Engineer: The target is a metalloprotease from an Acidobacteriota bacterium, possibly just one domain of it: MHIAFQRTGGFAGMRTGCEINTENLSPEEATQVAAWVDAANFFSLPEVSRSGGADQFQYKISIEKDGRKHTVETDERATPASLSPLVKWLMAAARRSASG

The starting antibody Fv, numbered sequentially along each chain, is: VH: QVQLQESGPGLVKPSETLSLTCSVSGASLGLANYIWIRQPAGKGLEWIGRFNLRGFADYNPSLRSRVTMSVDTSKNQFSLKLTSVTAADTAVYYCAREDYDEDDETFDSYWGQGTLVTVSS VL: DIQMTQSPATLSASVGDRVSITCRASQSIGSALAWYQQKPGKAPKLLIYKASTLQSGVPSRFSGSGSGSEFTLTISSLQPDDFAIYYCQQLYGYVSTFGQGTKVEIK

Analyst: Every structure and outcome here is a prediction, with no binding measurement behind it.

Engineer: What happens with heavy-chain R50F and N52D plus light-chain Y94S?

Analyst: That is a predicted loss, so the starting Fv remains the working design. Originally, heavy-chain N52 hydrogen-bonds to the backbone of target R15, and heavy-chain R50 grazes target A12 and G13. Light-chain Y94 hydrogen-bonds to target T8 and rests against T8 and R15. The mutant cannot be placed reliably, so the cause is uncertain, though serine is probably too small to replace that ring.

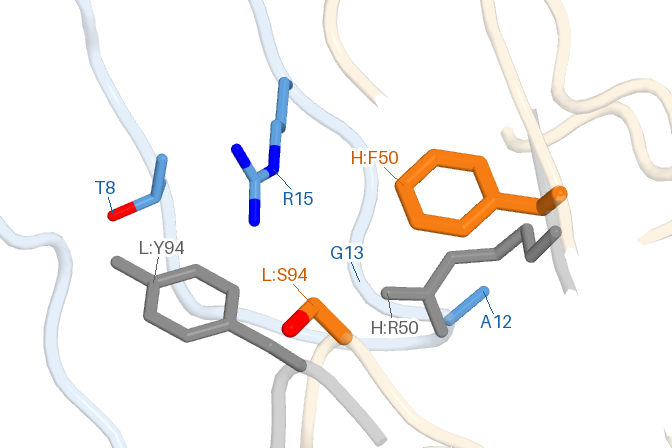
Light-chain Y94S and heavy-chain R50F appear near target T8, A12, G13 and R15, with old side chains gray, new ones orange and target residues blue. Here and below, any dashes link polar atoms that lie close in one sampled model; the description keeps to bonds found in a majority of the models.

Engineer: And heavy-chain L31I and R54K with light-chain Y94F?

Analyst: This mutant is expected to be a weaker binder and is dropped. Beforehand, heavy-chain L31 and R54 lie against target A98, and the arginine hydrogen-bonds to target T16. Phenylalanine lacks the hydroxyl for bonding to target T8, but without a dependable pose, the new contacts are unknown.

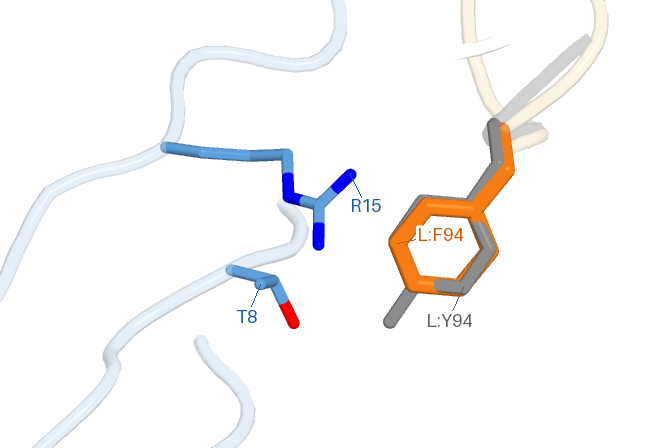
Light-chain Y94F is overlaid on the earlier pose beside target T8 and R15.

Engineer: What about light-chain S28R and A32N?

Analyst: Predicted binding is essentially unchanged, and neither is kept. Light-chain S28 skims target A54, whereas the arginine finds no lasting partner. Light-chain N32 sits against target F11 as the alanine does, while the backbone hydrogen bond between light-chain L91 and target A12 disappears.

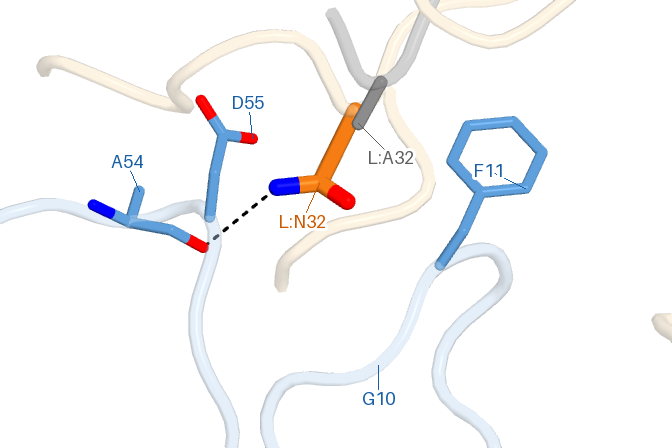
Light-chain A32N is shown with target G10, F11, A54 and D55.

Engineer: How does heavy-chain Y100W fare with light-chain I29V and L33I?

Analyst: The prediction is about level, so the working design stands. In CDR-H3, tryptophan covers target F11 and M14 like tyrosine, suggesting that either ring fits. The light-chain positions remain marginal contacts, and an added backbone hydrogen bond from heavy-chain A57 to target R15 brings no evident net benefit.

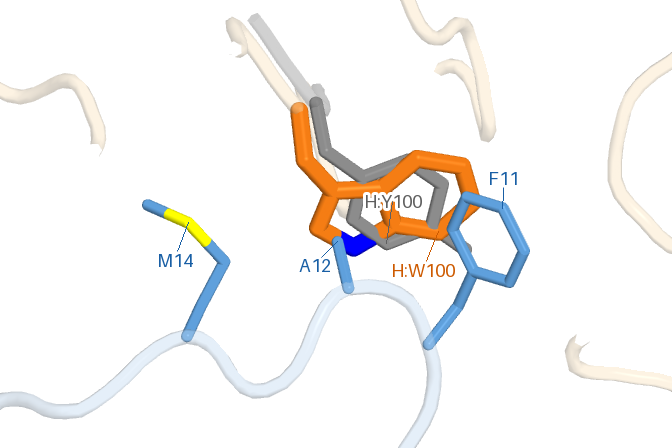
Heavy-chain Y100W is drawn beside target F11, A12 and M14.

Engineer: What do heavy-chain R54K and D99K do alongside light-chain A32N?

Analyst: They give a predicted gain, and this becomes the working design. Heavy-chain K54 trades arginine's hydrogen bond to target T16 for bonds to S97 and the backbones of G17 and A94. Light-chain N32 keeps the packing against target F11 and adds a hydrogen bond to D55. Heavy-chain K99 just reaches target M14, while heavy-chain Y100 loses its packing there and the bond from light-chain L91 to target A12 goes. R54K and A32N also occur in discarded mutants, so no mutation earns the credit alone.

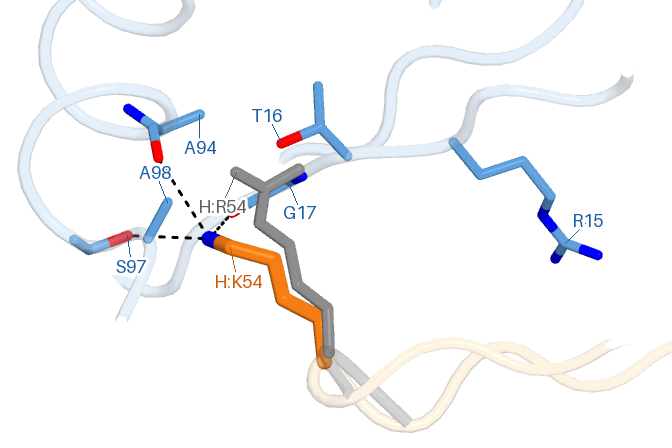
Heavy-chain R54K appears among target T16, G17, A94, S97 and A98.

Engineer: On that background, what about light-chain S28R and Y92A?

Analyst: The predicted gain is large, and both join the working design. In CDR-L1, R28 now forms a salt bridge with target D55, while light-chain A92 preserves the contact with target A54. Heavy-chain E102 gains a salt bridge to target R95, and light-chain L91 recovers its backbone bond, although heavy-chain K54 lets go of target G17. Since the earlier R28 mutant retains light-chain Y92 and lacks the bridge, removing that bulky ring may help arginine reach the acid.

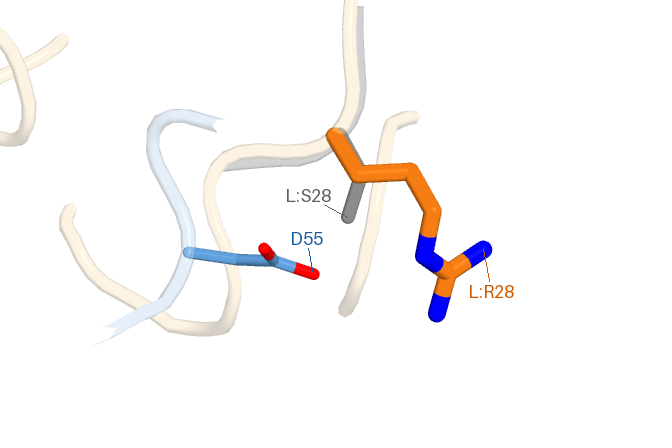
Light-chain S28R is shown with target D55, the old binder overlaid on the new pose.

Engineer: What comes of heavy-chain K54Q and E98D?

Analyst: A much weaker binder is expected, so both are discarded. Heavy-chain Q54 bonds to the backbone of target G17, where lysine now has no stable contact. Shortening heavy-chain E98 removes a faint contact with target A12. Light-chain R28 loses its salt bridge and light-chain L91 its backbone bond, which may outweigh the local addition.

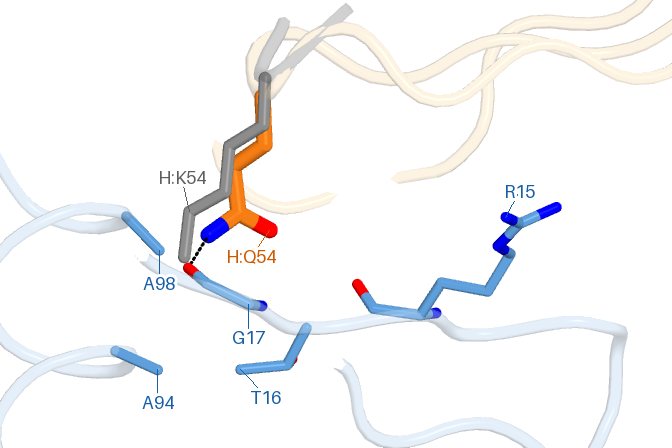
Heavy-chain K54Q appears near target T16, G17 and A98, with the old binder superimposed on the new pose.

Engineer: And heavy-chain N33Q with F107L?

Analyst: The pair brings a large predicted loss and is rejected. In the working design, heavy-chain N33 hydrogen-bonds to the backbones of target A12 and G13, while heavy-chain F107 presses against target F11 and A12. No trustworthy pose emerges for the mutant. A longer amide could misalign those bonds, and leucine offers less surface than the ring, but their effects cannot be separated.

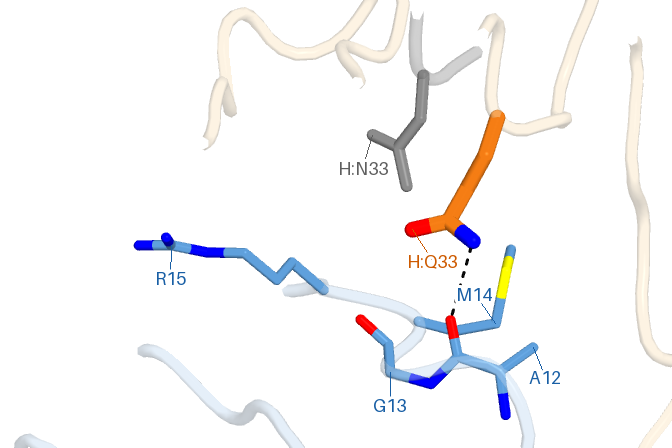
Heavy-chain N33Q is drawn with target A12, G13, M14 and R15.

Engineer: How about heavy-chain R50V, F56L and Y100M?

Analyst: This mutant is expected to bind far more weakly, leaving the working design in place. Heavy-chain F56 normally lies against target Q6 and R15, Y100 against target F11, and R50 at the edge of target A12 and G13. Losing the flat aromatic surfaces may matter, though the mutant's placement is too uncertain to tell.

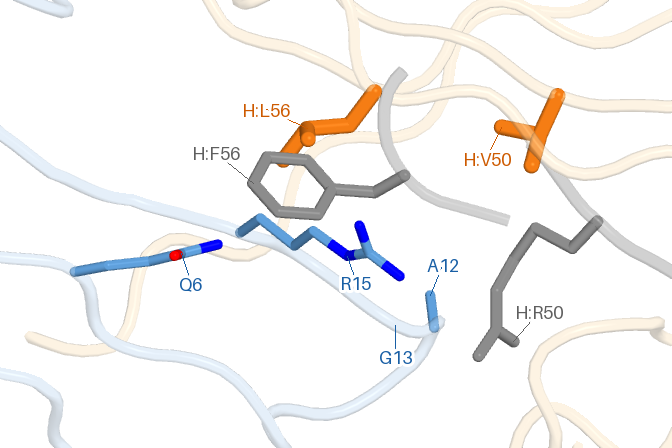
Heavy-chain F56L and R50V appear beside target Q6, A12, G13 and R15.

Engineer: What if light-chain R28S is paired with Y94F?

Analyst: A predicted loss follows, and neither carries forward. Light-chain S28 still hydrogen-bonds to target D55 but cannot pair with its charge. Light-chain F94 rests on target T8 without tyrosine's hydrogen bonds to T8 and Q58. Either change could contribute.

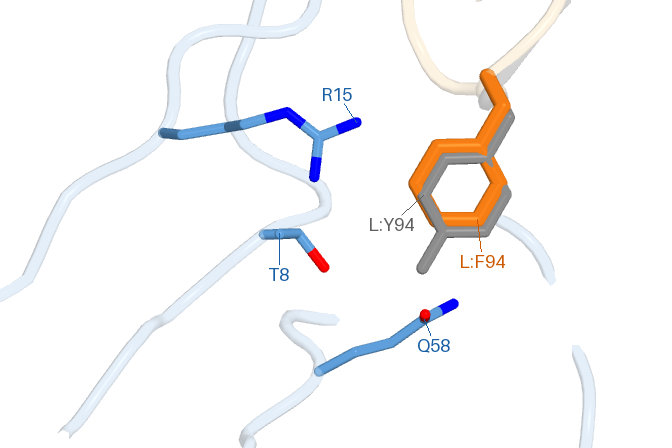
Light-chain Y94F is shown near target T8, R15 and Q58.

Engineer: What about heavy-chain Y100M with light-chain N32L and L33W?

Analyst: They produce a large predicted loss and are set aside. Heavy-chain M100 still meets target F11, and light-chain W33, like leucine, hardly reaches it. Light-chain L32 spreads from target F11 onto G10 and D55, while light-chain Y94 loses its bond to target Q58. These contacts do not readily explain so large a drop. Leucine beside an acid, or tryptophan crowding the antibody's interior, might be responsible.

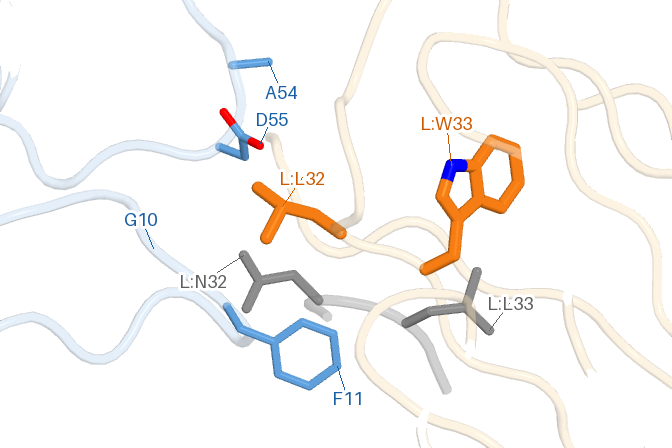
Light-chain N32L and L33W are drawn with target G10, F11, A54 and D55.

Engineer: How does heavy-chain N52T do with light-chain R28S and Y94E?

Analyst: It is expected to be a weaker binder, so the working design holds. The salt bridge from light-chain R28 to target D55 goes, as do the bonds from light-chain Y94 to target T8 and Q58. Heavy-chain T52 gives up a glancing contact with target R15. None of the replacements finds a firm partner.

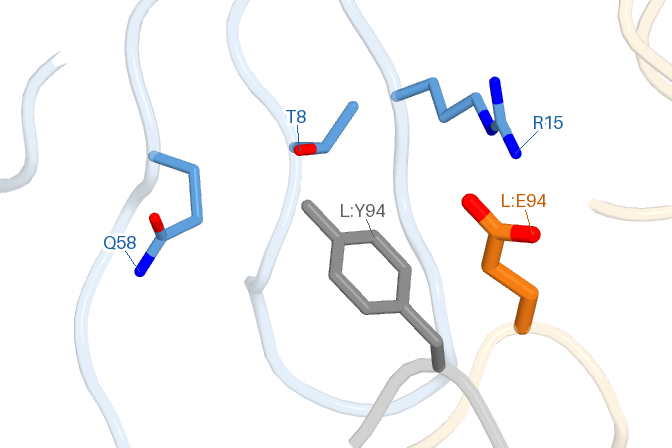
Light-chain Y94E appears with target T8, R15 and Q58.

Engineer: And heavy-chain E102D with light-chain A92Y?

Analyst: That combination is a predicted loss and is not retained. Heavy-chain E102 bridges to target R7 and R95, whereas the shorter aspartate keeps R7 and settles against target F57. Light-chain Y92 still touches target A54, but the light-chain R28 salt bridge and L91 backbone bond vanish. This fits the idea that the tyrosine hinders R28, without isolating it.

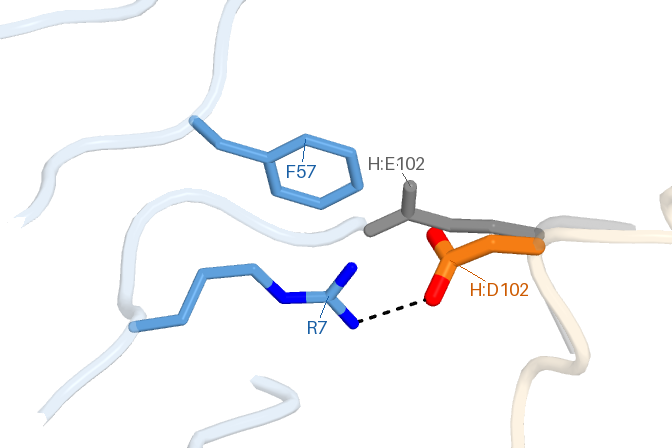
Heavy-chain E102D is shown beside target R7 and F57, with the old binder placed on the new pose.

Engineer: What results from heavy-chain L31P and E98Q plus light-chain Y94E?

Analyst: This mutant is expected to be a stronger binder and becomes the working design. The contacts do not explain why. Heavy-chain P31, like leucine, has no steady partner, and heavy-chain Q98 only brushes target A12 and M14, as before. Light-chain E94 forfeits the bonds to target T8 and Q58, and heavy-chain D58 loses its salt bridge to target R15. Light-chain Y94 thus looks dispensable here, which points toward R28S in the earlier losses that change both positions.

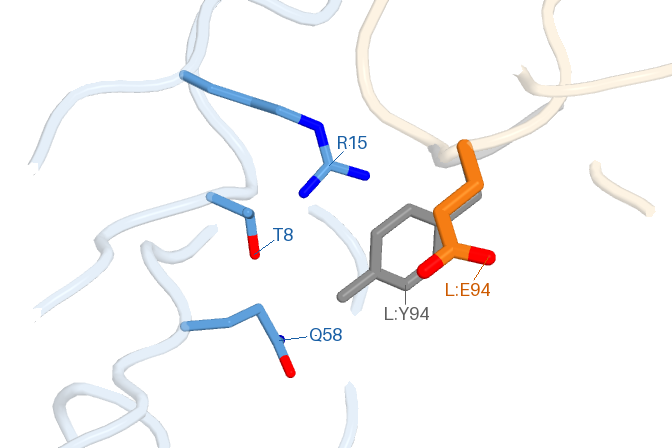
Light-chain Y94E is drawn near target T8, R15 and Q58.

Engineer: What about heavy-chain F107W with light-chain I29D and A92V?

Analyst: The predicted loss is large, and none is adopted. Heavy-chain W107 still contacts target F11 and A12, but the binder shifts. Light-chain V92 leaves target A54, and light-chain D29 puts an acid near target D55. The light-chain R28 salt bridge breaks, along with bonds from heavy-chain N33 to target G13 and light-chain L91 to target A12. Extra bulk and charge repulsion are both plausible causes.

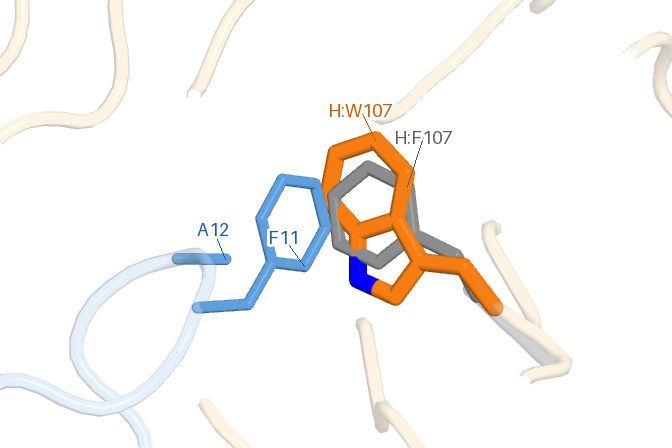
Heavy-chain F107W appears beside target F11 and A12.

Engineer: Which design comes out best overall?

Analyst: It carries heavy-chain L31P, R54K, E98Q and D99K with light-chain S28R, A32N, Y92A and Y94E. It has a confidently modelled interface and is expected to be a much stronger binder than the start: VH: QVQLQESGPGLVKPSETLSLTCSVSGASLGPANYIWIRQPAGKGLEWIGRFNLKGFADYNPSLRSRVTMSVDTSKNQFSLKLTSVTAADTAVYYCARQKYDEDDETFDSYWGQGTLVTVSS VL: DIQMTQSPATLSASVGDRVSITCRASQRIGSNLAWYQQKPGKAPKLLIYKASTLQSGVPSRFSGSGSGSEFTLTISSLQPDDFAIYYCQQLAGEVSTFGQGTKVEIK

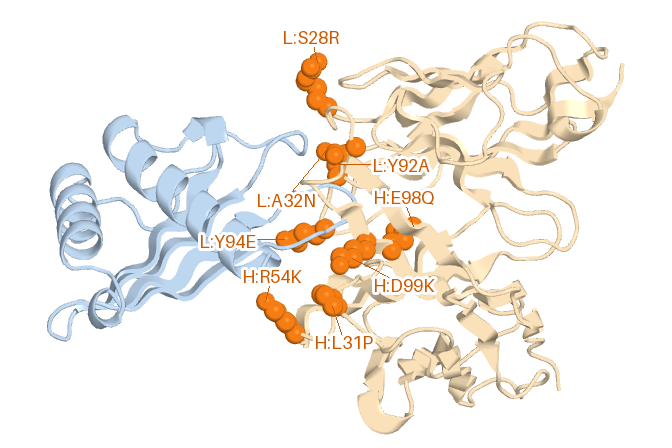
The final complex shows the target in pale blue and the binder in pale orange, with side chains that differ from the start as orange spheres.

Engineer: So what does this target want from a binder?

Analyst: The predictions favor a close fit around the target's F11–G13 loop. Aromatic heavy-chain Y100 and F107 surround target F11 together with light-chain N32, Y49, K50 and L91. The short amide of heavy-chain N33 and the backbone of light-chain L91 hold the loop's backbone, while the ring of heavy-chain F56 covers target R15.

Around that core, they favor complementary charges: light-chain R28 for target D55, heavy-chain E102 for target R7 and R95, and heavy-chain D103 for target R95. A small alanine at light-chain 92 appears to support the R28 pairing.

Because the mutations come in groups, the cautions are inferences. The predictions argue against removing light-chain R28, shortening heavy-chain E102, lengthening heavy-chain N33, swapping the heavy-chain contact rings for nonaromatic side chains, placing an acid near target D55, or adding bulk at heavy-chain 107 or light-chain 33 and 92.